Biochemist: The starting design is a nanobody against a toxin from Enterobacteriaceae, possibly one domain of it.

Target: MQNVLSLPSLAAVSSRLSPVEVWQKLLSYLLQRHYGLELNDTPFCDDTVIQAHIDRSLSPMDAVNFIVERYGLVRIDQHGFTAGEQEPYLTPLDILRARHACRLINDCPSATDRLRQ

Starting nanobody: QVQLVESGGGLVQAGGSLRLSCAASGSIFRIIMMGWYRQAPGKQRELVATIFRSGGTYYADSVKGRFTISRDNAKNTVYLQMNSLKPEDTAVYYCRHDTAYSHEIFDYWGQGTQVTVSS

A model of the two together, with the target as the first chain:
């Protein structure tokens, strides 16, 4: 006799965004804030491209950093040209900040994160 | 299948100008990002300029202020206007693009066009 565990409960919390919608919010924020680009400037304007990344278990950071490397994007959120020490790539901290700014963190162990919706 | 054809290369004196063209066969409306690259002898290929669907652009520091990338969607063509050319700009120039759908399946490079800048 086999116990087959189904996927985690899909009884959606009300008002929950789909994975594609989460990606759209995050990518739009990350591209605009850090590179001055719109979603429509990138292949991610196509939901099927986003879904393909999700299906491959790639993160939003991986997706943006791919085009950063390929097209030589530079950060716009650094003032002054300090000896080229700014890496052009997104970091995990950039992603955390984006999730907070997009209100994508609903459960937070710290009191400061309770300000999010 | 999308094919890219670069043209407009040639021999030019330092301080001169050239305009490179990259014509795409097939539907260009799917092309979201377009870049010009160059490869000098014995060097790795490097990005020169990028143009986005919105018309936004990026340039390598070595060409900023001298080169201008543009696109004409009606002609399925992307251009690189190169002014104030220097011997250091001598290279084979390539165009490359991505479509909206599949960045990892399609890697559309042109054949390259030689640019030679003499002193």

How does it sit?

Structural biologist: Every structure and outcome here is computed, not measured. Numbering is sequential along each chain, not an antibody scheme. The binder's CDR1 lies against target D41, T42 and P43, while CDR2 meets target L37, D41 and Y71. CDR3 forms salt bridges with target R56 and R70, and the framework also reaches R70 and Y71.

Biochemist: Does Y58N with H103S leave affinity intact?

Structural biologist: Predicted affinity actually increases, making this candidate the incumbent. In CDR2, N58 only grazes target Y71, G72 and V74, where tyrosine rested on V74. In CDR3, S103 meets target V49 instead of H53. Binder R30 also gains a hydrogen bond to target N40's backbone. Smaller side chains may ease the fit, but neither substitution is isolated.

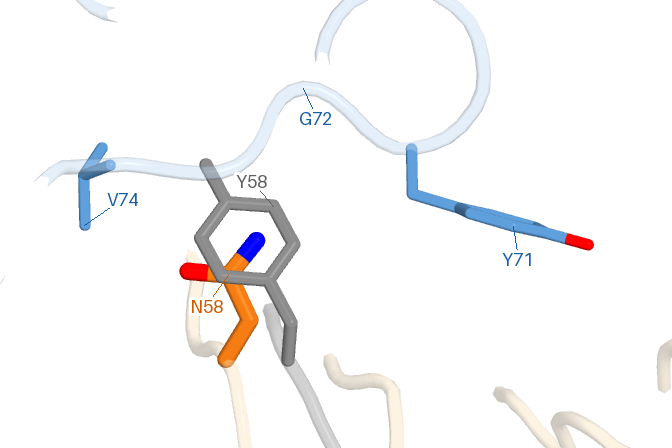
Y58N beside target Y71, G72 and V74, with the old side chain gray, the new one orange and target residues blue. Throughout, dashed lines are the polar contacts of just the one model drawn; the text goes by what most predictions agree on, which may be fewer bonds.

Biochemist: Is binding preserved with F52I and D98Y?

Structural biologist: No, predicted binding falls sharply, and no reliable pose emerges. F52 in CDR2 lay against target L37, D41, Y71 and L73. D98 in CDR3 paired with target R70 and hydrogen-bonded to Y71. Losing either the ring or the charge could be responsible.

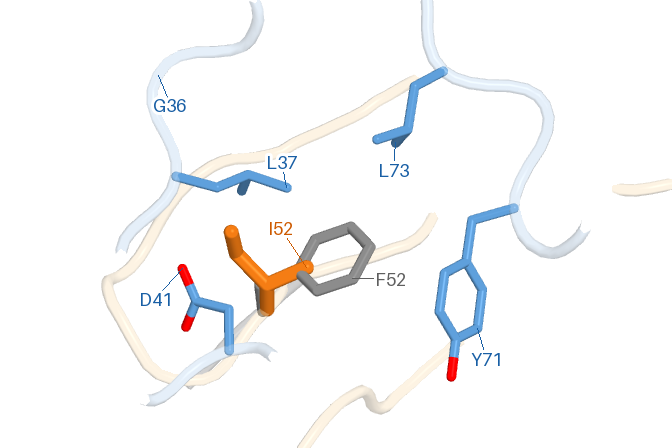
F52I, laid onto the earlier design's pose, near target L37, D41, Y71 and L73.

Biochemist: True or false: R30Y strengthens binding.

Structural biologist: False; predicted binding weakens. This CDR1 tyrosine keeps the hydrogen bond to target N40's backbone and still touches C45, but no longer nestles against N40. Binder A100 also leaves target P43. Flexible, positive arginine may better suit this acidic stretch.

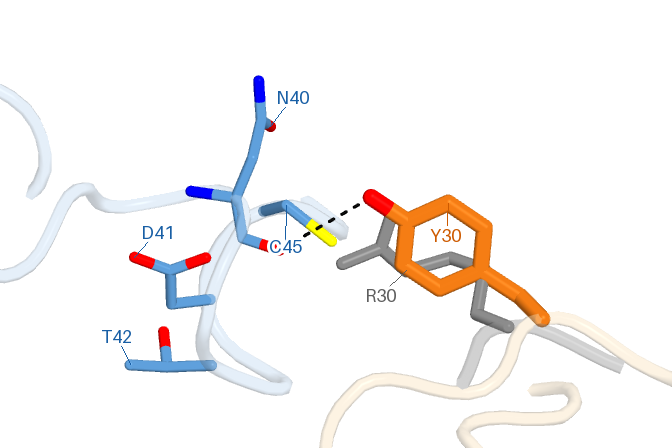
R30Y near target N40, D41, T42 and C45.

Biochemist: Is G56F worth synthesizing for tighter binding?

Structural biologist: Likely yes: predicted binding improves, and it joins the incumbent. Glycine in CDR2 hardly reached target L37, whereas phenylalanine rests against it. Covering that hydrophobic side chain plausibly explains the gain.

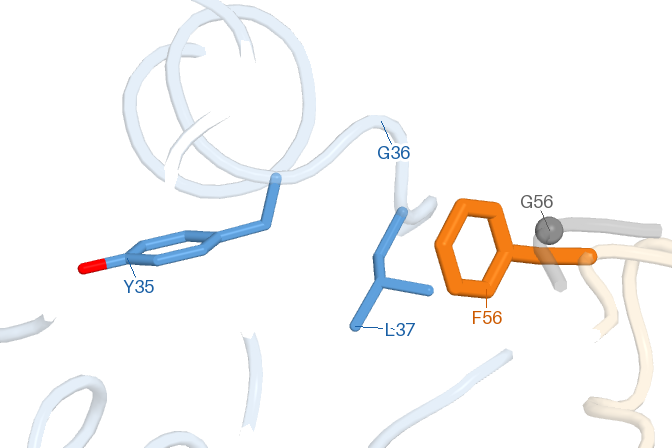
G56F beside target Y35, G36 and L37.

Biochemist: Do F52Y and S103G bring stronger binding?

Structural biologist: No; predicted binding matches the incumbent, which stays. Y52 keeps target L37, D41 and Y71 but loses L73. G103 trades faint contact with target V49 and A52 for a backbone hydrogen bond to T48, and binder I105 exchanges target R70 for V49. Either ring seems acceptable at 52, though the substitutions could offset each other.

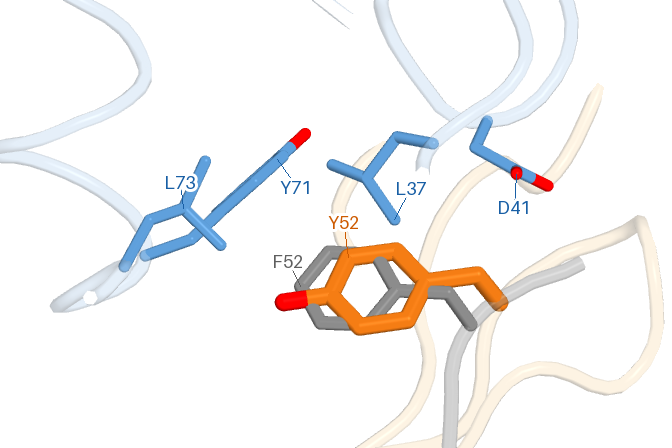
F52Y among target L37, D41, Y71 and L73.

Biochemist: Does R30G with D98E leave affinity intact?

Structural biologist: No, predicted affinity drops. E98 retains the salt bridge to target R70 and hydrogen bond to Y71, but G30 loses target C45, and binder I105 leaves target F66 and R70. New hydrogen bonds from binder R53 and S103 apparently don't compensate. Either the missing arginine or the longer acid could be at fault.

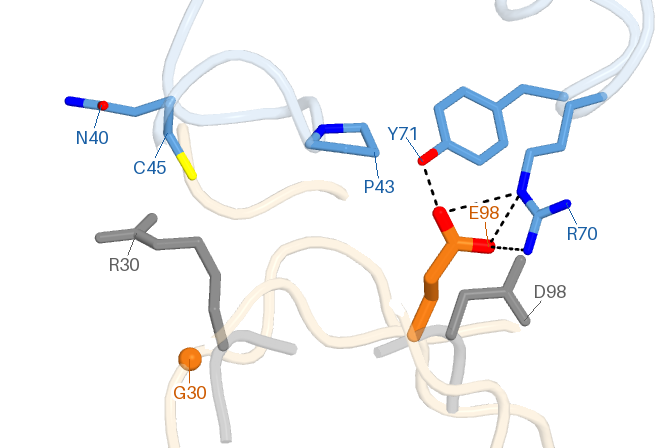
D98E and R30G with target N40, P43, C45, R70 and Y71.

Biochemist: Is binding preserved with R53G and D107Y?

Structural biologist: No, it is predicted to be much reduced. G53 in CDR2 keeps its backbone hydrogen bond to target D41 but loses arginine's contact with N40. Y107 in CDR3 merely brushes target R70, where aspartate formed a salt bridge. Both losses could matter.

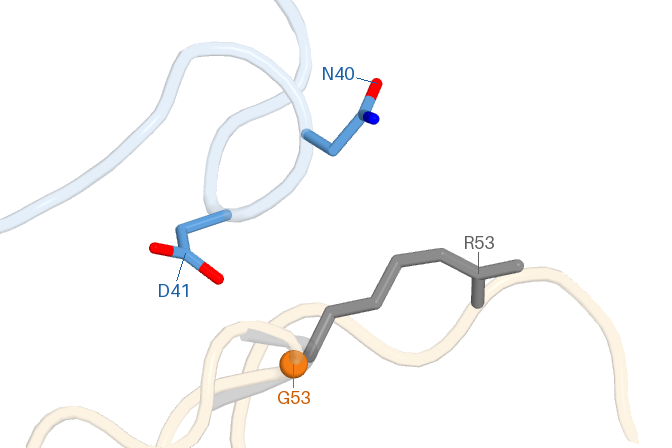
R53G beside target N40 and D41.

Biochemist: True or false: F106Y strengthens binding.

Structural biologist: False; predicted binding is essentially unchanged, so the incumbent stands. Either ring at this CDR3 position only skims target R70, so the added hydroxyl probably has little to engage.

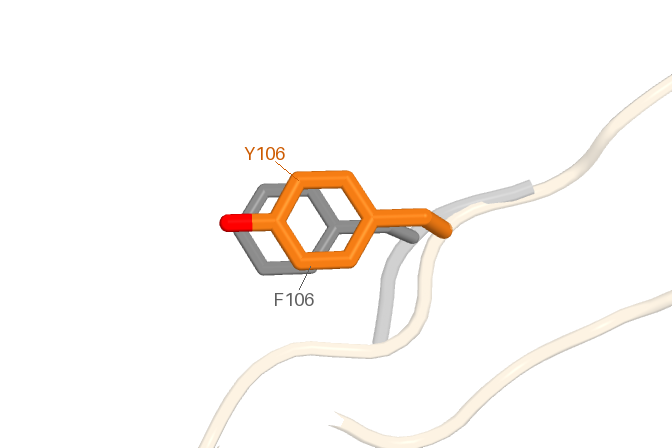
F106Y, with no target residue close enough to draw.

Biochemist: Is R30T with I32K worth synthesizing?

Structural biologist: No, it is predicted to bind far worse. T30 loses target C45. In CDR1, K32 touches target T42 and C45 but abandons D41 and P43. The pose shifts, and binder R53 loses its backbone hydrogen bond to D41. Lysine may be ill suited to covering proline, though the change at 30 confounds that reading.

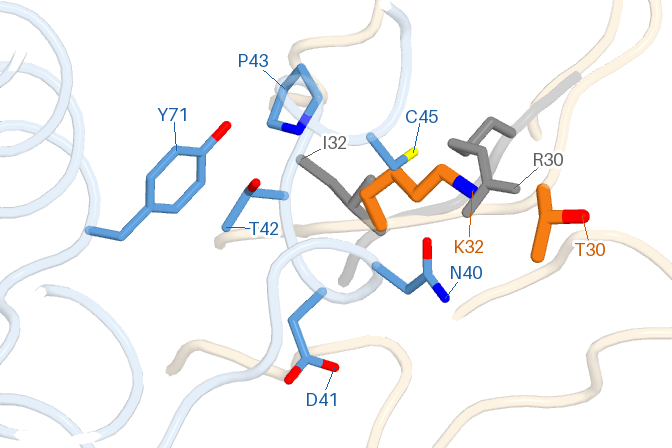
I32K and R30T near target N40, D41, T42, P43 and C45.

Biochemist: Do I32F and D98L bring stronger binding?

Structural biologist: No, modelled binding weakens. F32 keeps isoleucine's contacts and adds target C45. L98 still touches target Y71 but cannot hydrogen-bond to it or pair with R70. Those lost polar interactions are my likelier explanation.

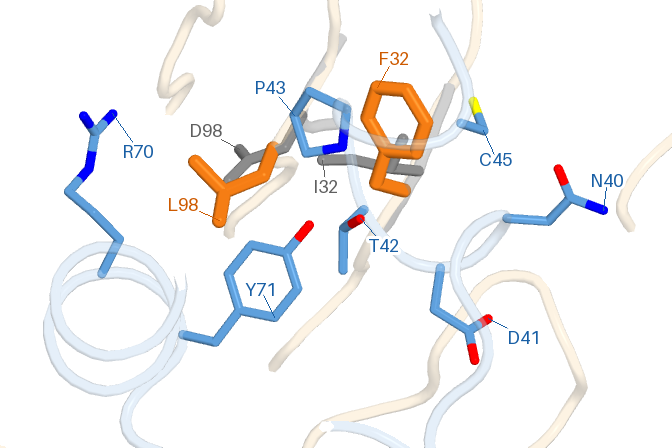
I32F and D98L with target D41, T42, P43, C45, R70 and Y71.

Biochemist: Does F52I with S103D leave affinity intact?

Structural biologist: No, predicted affinity collapses, and the model finds no dependable placement. S103 only grazed target V49 and A52, whereas F52 was well surrounded. Both candidates carrying F52I lose their pose, suggesting that branched isoleucine cannot replace the flat ring, although neither isolates it.

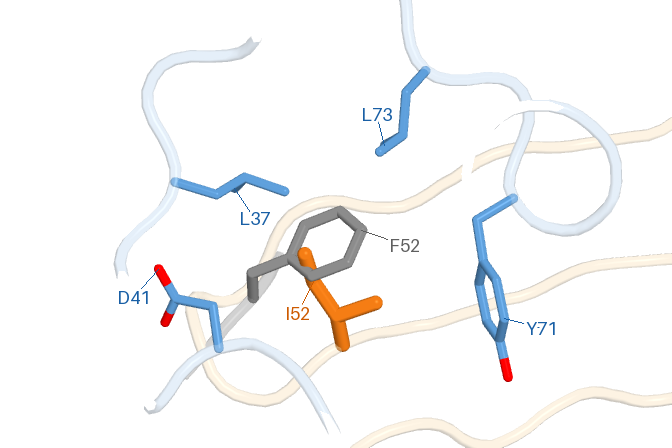
F52I with target L37, D41, Y71 and L73.

Biochemist: Is binding preserved in the S54T variant?

Structural biologist: No, the prediction is weaker binding. This CDR2 threonine retains serine's backbone and side-chain hydrogen bonds to target D41, still touches E38, and sits more closely against N40 and D41. The contacts don't explain the decline.

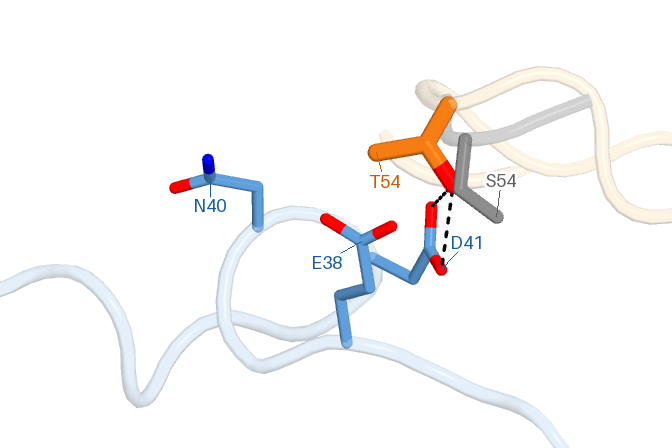
S54T beside target E38, N40 and D41.

Biochemist: True or false: D98N with S103H strengthens binding.

Structural biologist: False; predicted binding gets much weaker. H103 touches and hydrogen-bonds to target T48. N98 keeps the hydrogen bond to target Y71 but loses the R70 salt bridge. Asparagine has nearly aspartate's shape, so I suspect the missing charge, though histidine's bulk may contribute.

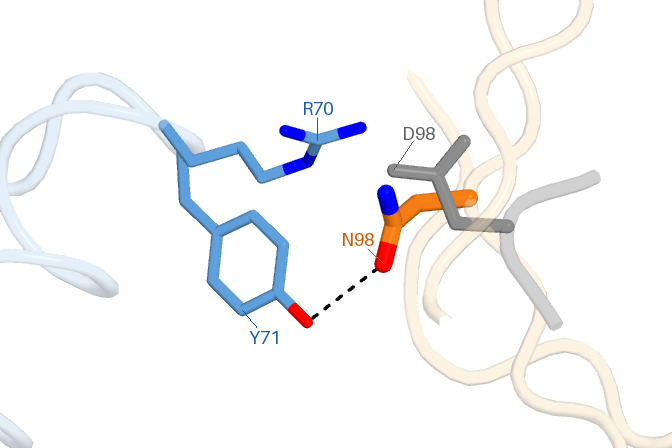
D98N beside target R70 and Y71.

Biochemist: Is I32Y with F106L worth synthesizing?

Structural biologist: Likely yes: predicted binding improves, and this becomes the incumbent. Y32 keeps target D41, T42 and P43, and extends to touch and hydrogen-bond to Y71. L106 makes no lasting contact. Binder S103 gains a backbone hydrogen bond to target T48, and I105 exchanges target R70 for V49. Tyrosine bridging two parts of the site is the plausible, unproven cause.

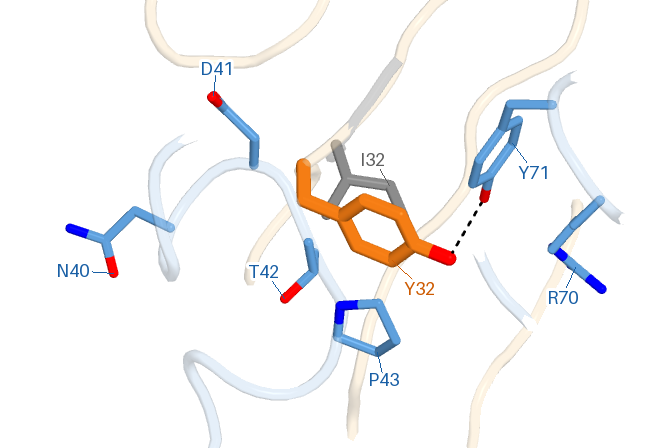
I32Y among target D41, T42, P43 and Y71.

Biochemist: Do F56A and I105L bring stronger binding?

Structural biologist: No, predicted binding weakens greatly. A56 scarcely reaches target L37, giving up phenylalanine's coverage. In CDR3, L105 keeps target F66 and gains R70 but loses P43 and V49. Binder Y32 and N58 also lose their hydrogen bonds to target Y71. Poorer hydrophobic fit at both positions may unsettle the interface.

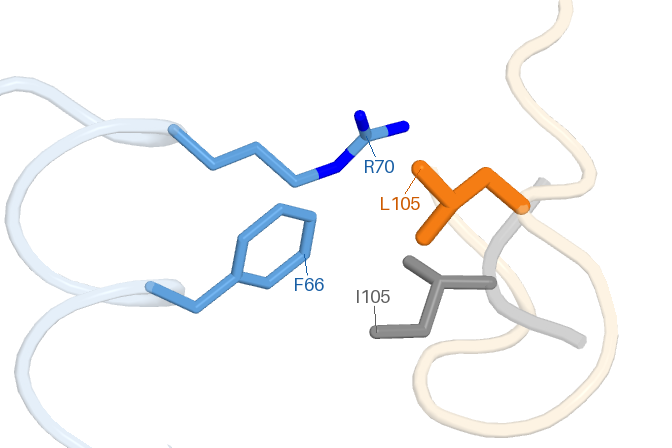
I105L near target F66 and R70, with the old binder laid onto the new pose.

Biochemist: Does Y32F with S103G leave affinity intact?

Structural biologist: No, predicted affinity drops. F32 touches the same target residues but lacks the hydroxyl that bonded to Y71. G103 keeps the backbone hydrogen bond to target T48 without serine's snug contact, and binder I105 loses target V49. S103G appeared in a neutral candidate earlier, so I suspect the hydroxyl at 32.

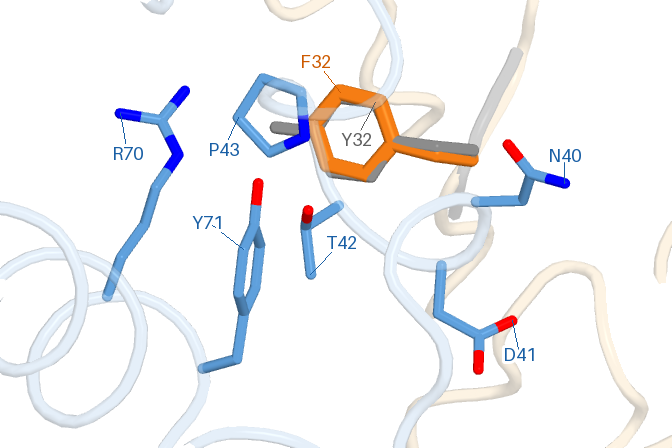
Y32F among target D41, T42, P43 and Y71.

Biochemist: Which design is best overall?

Structural biologist: The incumbent, carrying I32Y, G56F, Y58N, H103S and F106L. It is predicted to bind far better than the start, with a confidently modelled interface.

Final nanobody: QVQLVESGGGLVQAGGSLRLSCAASGSIFRIYMMGWYRQAPGKQRELVATIFRSGFTNYADSVKGRFTISRDNAKNTVYLQMNSLKPEDTAVYYCRHDTAYSSEILDYWGQGTQVTVSS

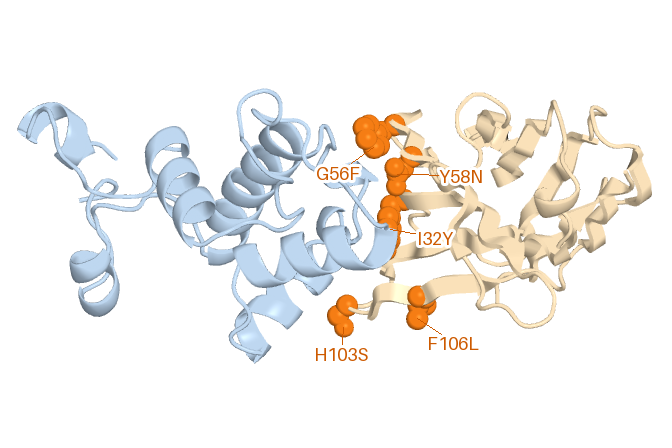
The final complex, with the target pale blue, the binder pale orange and side chains differing from the start as orange spheres.

Biochemist: What does this target want from a binder?

Structural biologist: The predictions favor aromatic side chains at binder 52 and 56 over target L37, and tyrosine at 32, spanning target D41 to P43 and bonding to Y71. They favor aspartate at 98 against target R70 and Y71, serine at 54 bonding to D41, and isoleucine at 105 against P43, V49 and F66. Keep binder R30, which finally pairs with target D46, along with R53, N58, D107 and a small residue at 103. Position 106 seems permissive.

They argue against removing the ring at 52, shrinking 56, placing lysine at 32 or threonine at 54, and replacing R30 or D98. Much of this rests on paired substitutions; among the gains, only G56F is isolated.